Researcher: The target is the immunity protein Imm1 from Clostridium.

Target sequence: MDFSSLVLMEVDPKDKKFLRELGSYEVSQGAEYITKFYCDGSDIFINFQTDRDVEDWEYSAIFYVFSKEAFANNGYKIEDKDDEYNPSWIVSFPYTEDREEIQKNLDLIGEIIESSLKDAYKEILGKEEEYK

Starting minibinder sequence: MSEEEKREVIKEAIEVLKESGDMEYYKLSEESEYEVLSKSGNTSVVRVSGKDYYYNFTFEKDDKGDYMIGLRIAKKN

Folding the sequences together gives this model.
Amino acid sequence: MDFSSLVLMEVDPKDKKFLRELGSYEVSQGAEYITKFYCDGSDIFINFQTDRDVEDWEYSAIFYVFSKEAFANNGYKIEDKDDEYNPSWIVSFPYTEDREEIQKNLDLIGEIIESSLKDAYKEILGKEEEYK
Amino acid sequence: MSEEEKREVIKEAIEVLKESGDMEYYKLSEESEYEVLSKSGNTSVVRVSGKDYYYNFTFEKDDKGDYMIGLRIAKKN
Repeated sequence: MDFSSLVLMEVDPKDKKFLRELGSYEVSQGAEYITKFYCDGSDIFINFQTDRDVEDWEYSAIFYVFSKEAFANNGYKIEDKDDEYNPSWIVSFPYTEDREEIQKNLDLIGEIIESSLKDAYKEILGKEEEYK
Repeated sequence: MSEEEKREVIKEAIEVLKESGDMEYYKLSEESEYEVLSKSGNTSVVRVSGKDYYYNFTFEKDDKGDYMIGLRIAKKN
């Protein structure tokens, strides 16, 4: 595990400028997939993507098989972010000034990210011809 | 944004981080080492090496500009 903390950055929604740190949070499970952790003043956003560069066929395949159910079942919003080099998603939930709640959500989201992407990787094995 | 400009953005960000965050994590010297770890597409990572921690700043370039979009802090082994 190369990372011990992930900084929650408040950004200005108009120009994305970094305004201030809202907290620093421990990360472990799923951390290698997370690319952004920020707050727009109202909601916290976690961007994640595959932990490696994917081939062209894998891009479509991973998006197709990826399950968002676990995120929704836990009350998180999740959307595809299909304008990145690798398959990516954005998870969001409301910001509160409760540090323990944010840490709990980050831990759970990291766990769900890891299991969901590992399941997607397994599901696309042997399917190259379907997605070419 | 040039590497020199990114260093200035990082210095400014560190001052904001000290004010709003944990000052212990952000004690850096003028002699702190800056290293470009990666460049991929419109994304680059600049690492600042402190005494006990690495500070990995992520920059992303889009049509409107180049933005510091992330910070990860890792303990040195």

Modeller: All the structures and outcomes here are computed predictions, untested by experiment.

Researcher: The starting design is our first reference. Its Y26, in helix 2, hydrogen-bonds to target E21. Would it bind better or worse after Y26->K?

Modeller: Worse, according to the prediction. No reliable pose emerges, so the lysine's contacts are unknown. A positive charge might seem to suit a glutamate, but it apparently cannot stand in for the tyrosine's ring and hydroxyl.

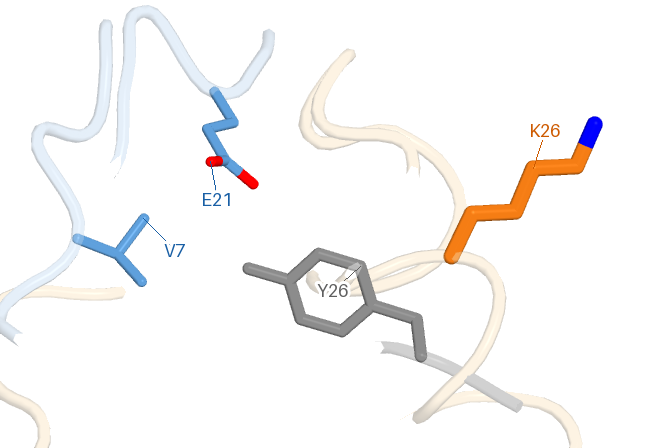
Y26->K is laid onto the reference pose near target V7 and E21, with the old side chain gray, the new one orange and target residues blue. These views use one predicted model apiece and draw its polar contacts as dashes; some don't hold up in repeat predictions, and the text doesn't count them.

Researcher: Next door, binder Y25 has no stable contact with the target. What does Y25->R do to binding?

Modeller: Nothing notable; predicted binding holds steady. R25 forms a salt bridge with target E21, the binder shifts, and its M68 also meets E21. These contacts bring no clear benefit, so the reference stays.

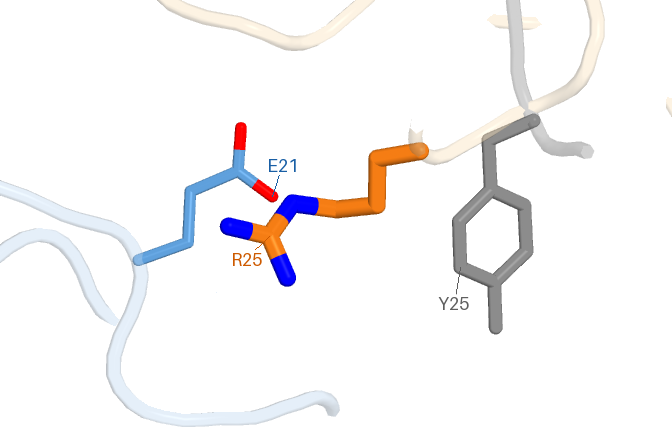
Y25->R is shown with target E21, the old binder laid onto the new pose.

Researcher: Binder Y67, in strand 4, rests against target K16. Should Y67->R be avoided?

Modeller: Yes, predicted binding drops sharply, and the binder's placement becomes uncertain. An aromatic ring can lie along a lysine's carbon chain, whereas arginine probably brings repulsion between positive charges.

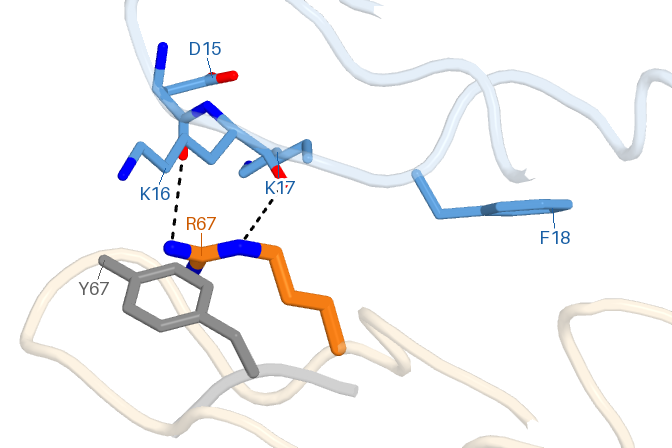
Y67->R is shown with target D15, K16, K17 and F18.

Researcher: In the same strand, I73 pairs its backbone with target S5 and touches target V7. What is the expected binding outcome of I73->R?

Modeller: Probably diminished binding, with no dependable pose to inspect. Isoleucine favors strands and suits a valine neighbor, so a long, charged side chain is plausibly a poorer match.

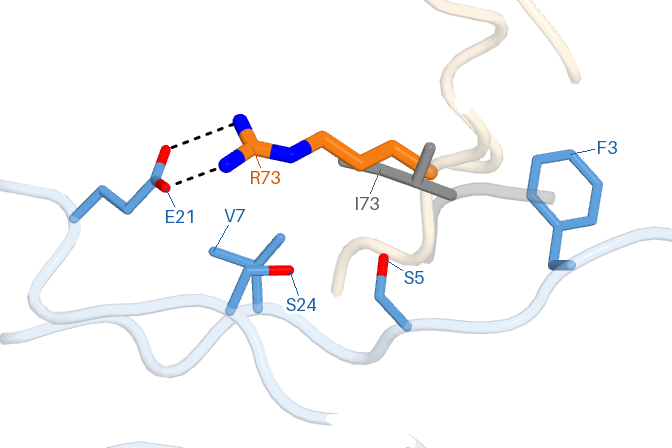
I73->R appears with target F3, S5, V7, E21 and S24.

Researcher: Binder L71, also in strand 4, packs against target V7 and hydrogen-bonds to it, backbone to backbone. What happens when the binder carries L71->M together with I73->Y, at the position touching target S5 and V7?

Modeller: Binding is predicted to deteriorate greatly, and the pose is unresolved. Both changes may disturb the pairing with the target's strand, but this round cannot separate them.

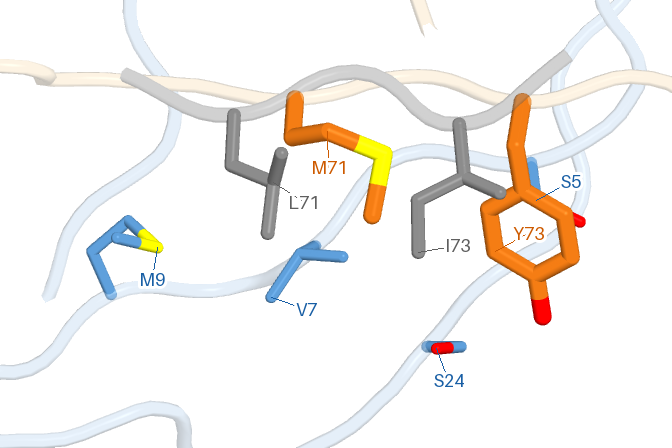
L71->M and I73->Y appear with target S5, V7, M9 and S24.

Researcher: Evaluate the effect on affinity of L71->M alone, replacing the leucine against target V7.

Modeller: Predicted affinity decreases steeply, again without a trustworthy pose. This change is damaging by itself, though that does not clear I73->Y. Methionine is also hydrophobic, so leucine's branched shape may be what matters.

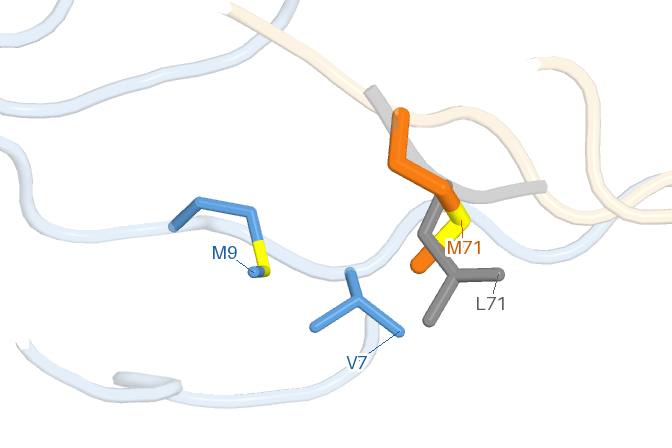
L71->M is shown with target V7 and M9.

Researcher: Binder D62, in strand 3, makes a salt bridge with target K16. Would binding be better or worse after D62->A?

Modeller: Much worse, the prediction says. The complex is too uncertain to describe, but alanine cannot form a salt bridge, which suggests that the negative charge helps seat the binder by this lysine.

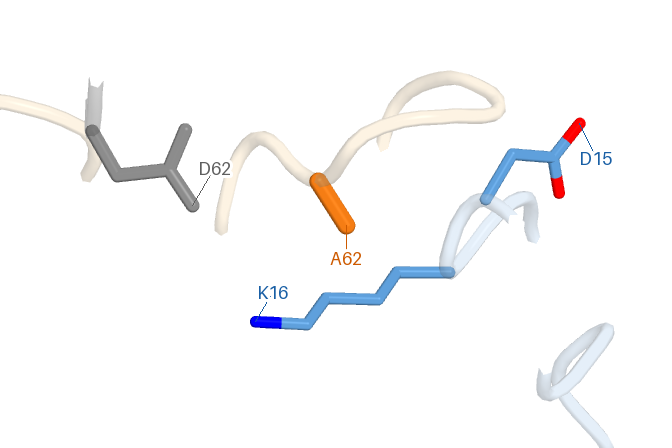
D62->A is laid onto the reference pose beside target D15 and K16.

Researcher: Back at binder I73, which contacts target S5 and V7, what does I73->E do to binding?

Modeller: It greatly weakens predicted binding and leaves no credible pose. Both charges now fare poorly here, so I infer a preference for a nonpolar side chain beside target V7.

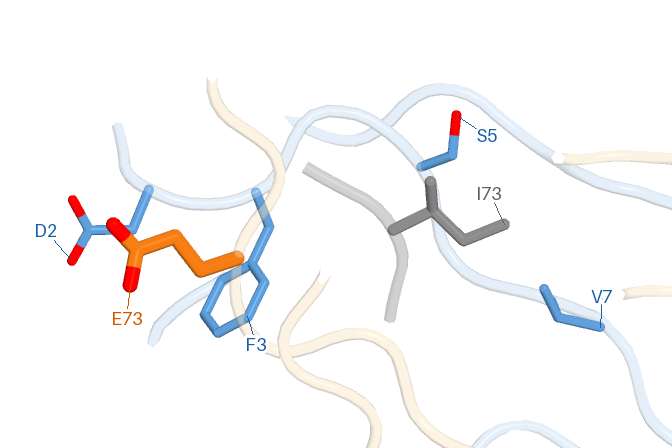
I73->E is laid onto the reference pose near target D2, F3, S5 and V7.

Researcher: Binder R72, in strand 4, lies against target L6 and hydrogen-bonds to the backbone of target A31. Should R72->K be avoided?

Modeller: No, it boosts predicted binding, and this variant becomes the reference. K72 keeps both contacts, touches target F3 and bonds to the backbone of target I34. The pose shifts: binder R47, N56 and M68 reach target M1, F3 and E21 respectively, while binder I69 leaves target K36. Lysine's compact charged tip probably fits better among the backbone carbonyls.

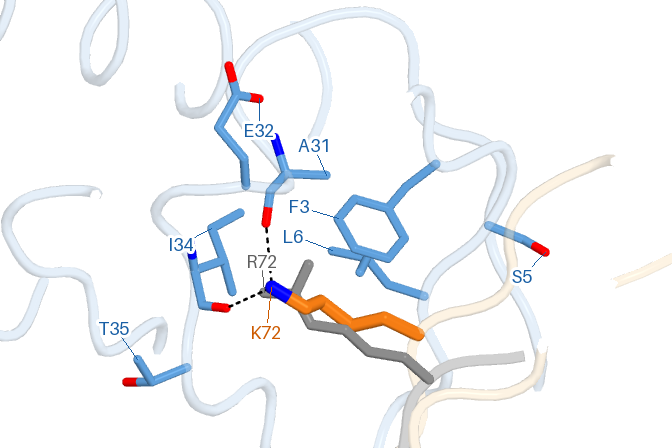
R72->K is shown with target F3, L6, A31, E32 and I34.

Researcher: In this reference, L71 still pairs with and leans on target V7. What is the expected outcome of L71->M now?

Modeller: Probably much diminished binding. M71 retains both interactions with V7; binder I69 loses target F18, and binder D62 gains a salt bridge to target K17. These contacts do not explain so large a drop.

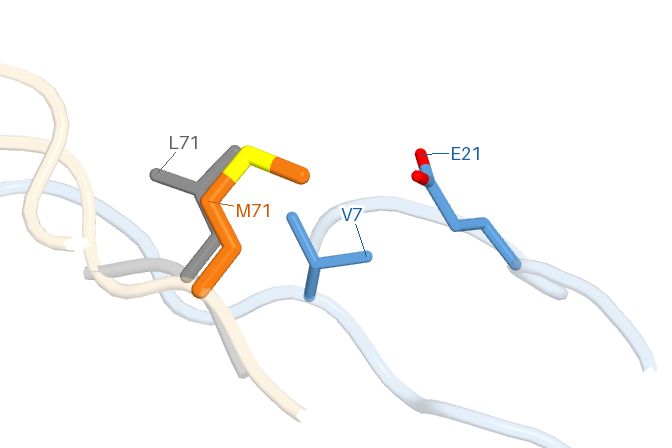
L71->M appears with target V7 and E21.

Researcher: Binder K72 touches target F3 and L6 and bonds to the target backbone at A31 and I34. What happens when the binder carries K72->Q?

Modeller: Modelled binding deteriorates badly. Q72 keeps target L6 and hydrogen-bonds to target S4, but loses F3 and both bonds to the backbone. The binder shifts, bringing helix 1 against target F18 and E21 and undoing the contacts its R47, N56 and M68 had gained. A neutral amide probably holds those carbonyls less well than lysine's charged tip.

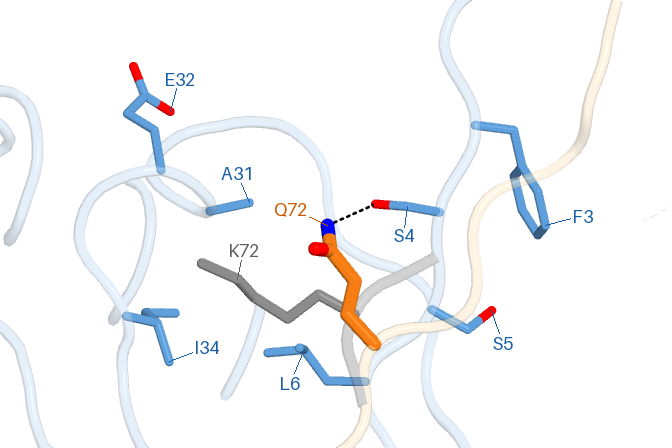
K72->Q is shown with target F3, S4, L6, A31 and I34.

Researcher: Evaluate the effect on affinity of L71->G, at the binder leucine facing target V7.

Modeller: Computed affinity decreases sharply, and no pose is convincing. Glycine removes the side chain and may loosen the strand. Together with methionine, it suggests that this site needs both leucine's bulk and its shape.

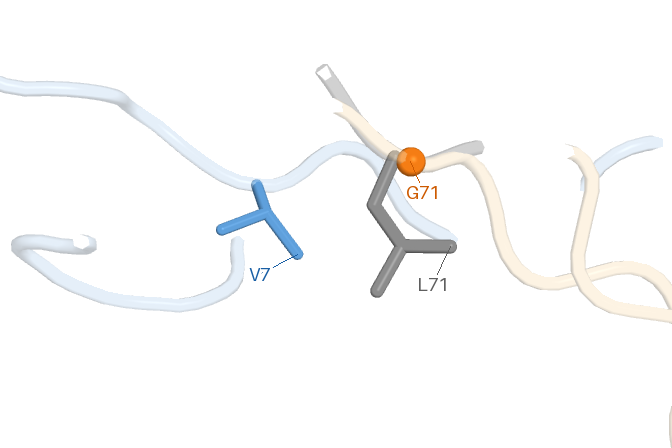
L71->G is laid onto the reference pose beside target V7.

Researcher: Binder A74, in strand 4, nestles against target M1 and F3. Would binding be better or worse after A74->I?

Modeller: Far worse, as modelled. I74 only grazes target F3 and S4. The binder shifts, pairing its K75 backbone with target F3, while its R47 and N56 lose target M1 and F3. There seems to be too little room for isoleucine in the reference arrangement.

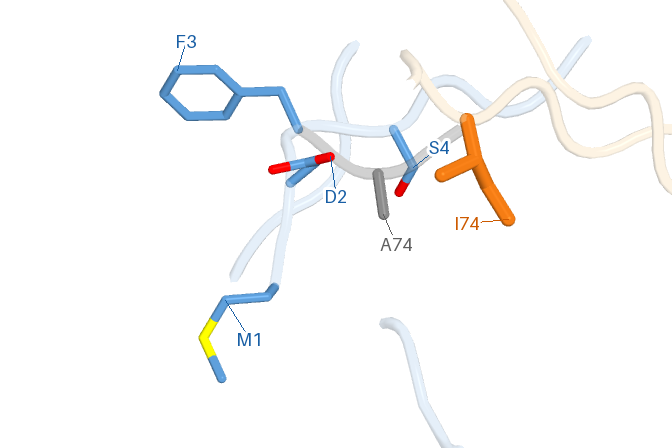
A74->I appears with target M1, D2, F3 and S4.

Researcher: Binder S40, in strand 1, makes no lasting target contact. What does S40->H do to binding?

Modeller: It strengthens predicted binding and joins K72 in the reference. H40 hydrogen-bonds to target D53 and packs against target Y85, while binder I69 trades target F18 for K36. The polar ring likely spans a gap that serine cannot.

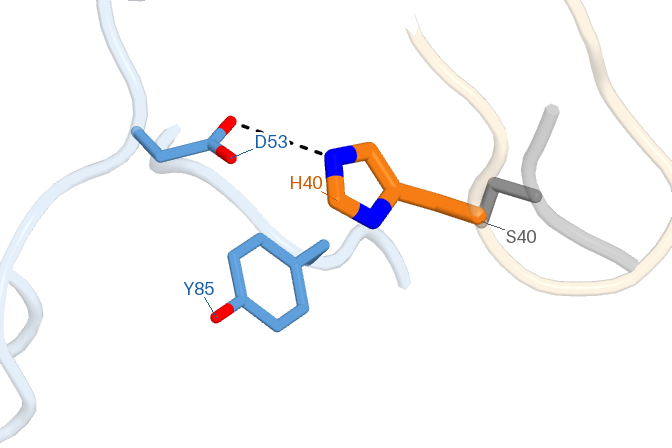
S40->H is shown with target D53 and Y85.

Researcher: In binder helix 2, D22 sits near the like-charged target E21, and Y25 has no regular partner on the target. Should the pair D22->L and Y25->R be avoided?

Modeller: No, it boosts predicted binding greatly, and both changes enter the reference. L22 packs against target F18, and R25 forms a salt bridge with target E21. Binder S20, Y26 and T58 add contacts with target F18, E21 and T35 respectively, while binder M68 and I69 lose some. Exchanging repulsion for hydrophobic packing plausibly helps. Y25->R was neutral earlier, which points to L22 or to cooperation between the two, but L22 is not seen alone.

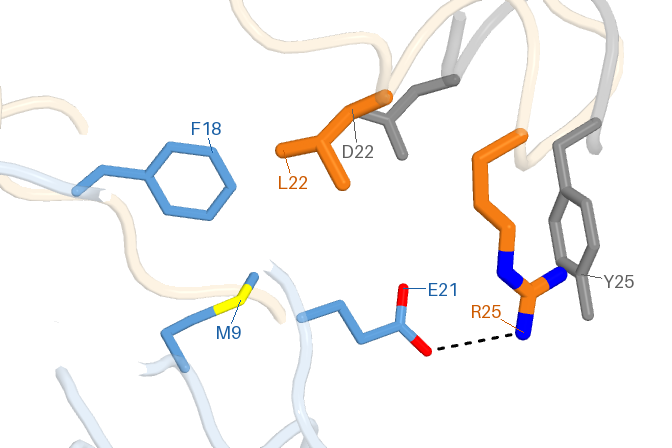
D22->L and Y25->R appear with target M9, F18 and E21.

Researcher: Binder H40 contacts target D53 and Y85, and binder D66, in strand 4, touches target K17 near the like-charged D15. What is the expected outcome of H40->V with D66->I?

Modeller: Probably greatly diminished binding. V40 keeps Y85 but loses the bond to D53, and I66 has no persistent contact. Binder Y67 also loses its backbone bond to target F18. Such losses may outweigh any relief from repulsion, though neither change can be singled out.

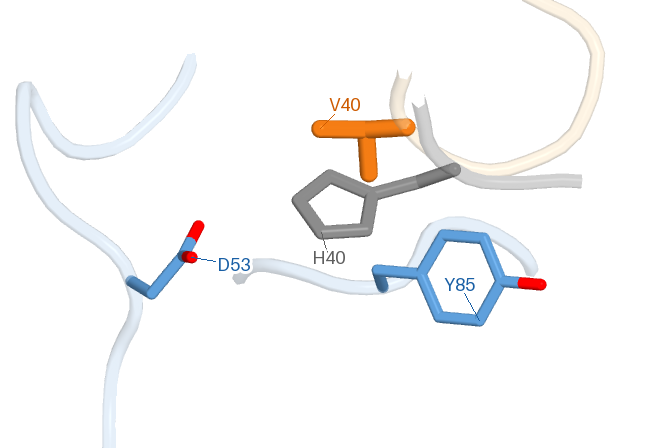
H40->V is shown with target D53 and Y85.

Researcher: Binder E60, in strand 3, lies along target K36 and forms a salt bridge with it, close to the negative target E84. What happens when the binder carries E60->Y?

Modeller: Binding is expected to stay level. Y60 only brushes K36, while binder T58 and Y67 gain packing with target T35 and F18 respectively. Those gains and reduced repulsion may offset the lost bridge. The reference keeps E60.

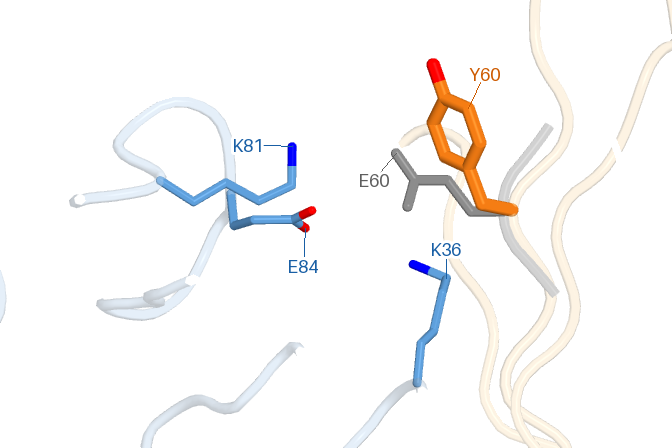
E60->Y appears with target K36, K81 and E84.

Researcher: Binder G70, in strand 4, scarcely reaches target T35 and K36. Evaluate the effect on affinity of G70->F with E60->D, at the bridge to K36.

Modeller: Predicted affinity decreases. D60 keeps the bridge, and F70 settles against target K36 and Y38, both of which binder M68 loses. The ring may displace the methionine, but the two changes are not separated here.

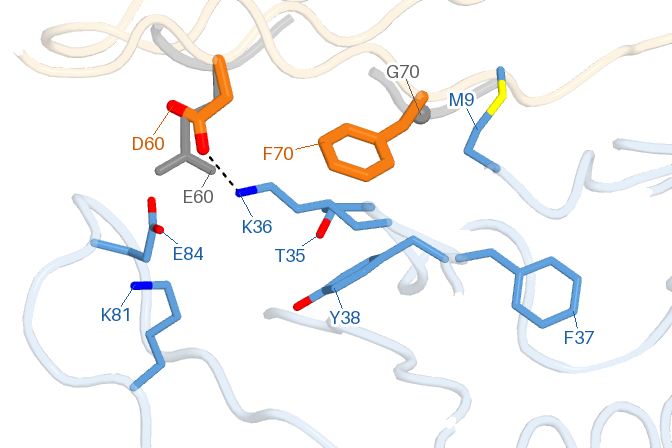
E60->D and G70->F are shown with target T35, K36, Y38 and E84.

Researcher: Binder K11, in helix 1, has no consistent target contact, and binder N56, in strand 3, touches target F3. Would binding be better or worse after K11->E and N56->Q?

Modeller: Neither; it is predicted to be similar, so the reference stands. E11 remains unengaged and Q56 still touches F3, which probably leaves the interface much as it was.

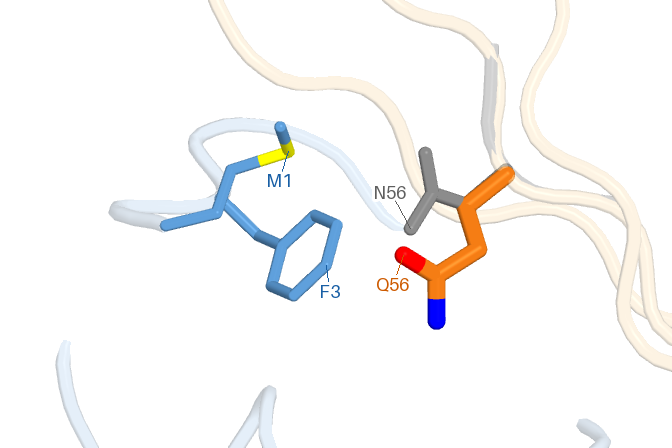
N56->Q appears with target M1 and F3.

Researcher: Which design ranks best overall?

Modeller: The one carrying D22->L, Y25->R, S40->H and R72->K. It is predicted to bind far better than the start, with a confidently modelled interface.

Its sequence: MSEEEKREVIKEAIEVLKESGLMERYKLSEESEYEVLSKHGNTSVVRVSGKDYYYNFTFEKDDKGDYMIGLKIAKKN

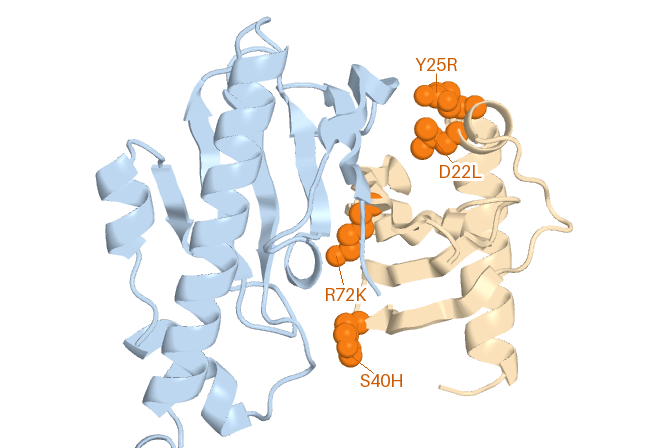
The whole final complex shows the target in pale blue and the binder in pale orange, with side chains that differ from the start as orange spheres.

Researcher: What does this target want from a binder?

Modeller: The predictions favor a binder strand paired with the target backbone at S4, S5 and V7. That strand does best with leucine at 71, nonpolar isoleucine at 73, and a small alanine at 74 against target M1 and F3. Lysine at 72 bonds to the target backbone at A31, E32 and I34.

Around it, they favor hydrophobic L22 on target F18, Y26 and positive R25 at target E21, and the polar ring of H40 at target D53 and Y85. Aromatic Y67 and acidic D62, both beside target K16 in the starting design, appear worth keeping. Binder positions 11, 56 and 60 look more tolerant.

In the binder, the predictions argue against charge at 73, methionine or glycine at 71, glutamine at 72, extra bulk at 74, lysine at 26, arginine at 67 and alanine at 62. Valine at 40, isoleucine at 66 and phenylalanine at 70 are also suspect, though each is seen only alongside another change.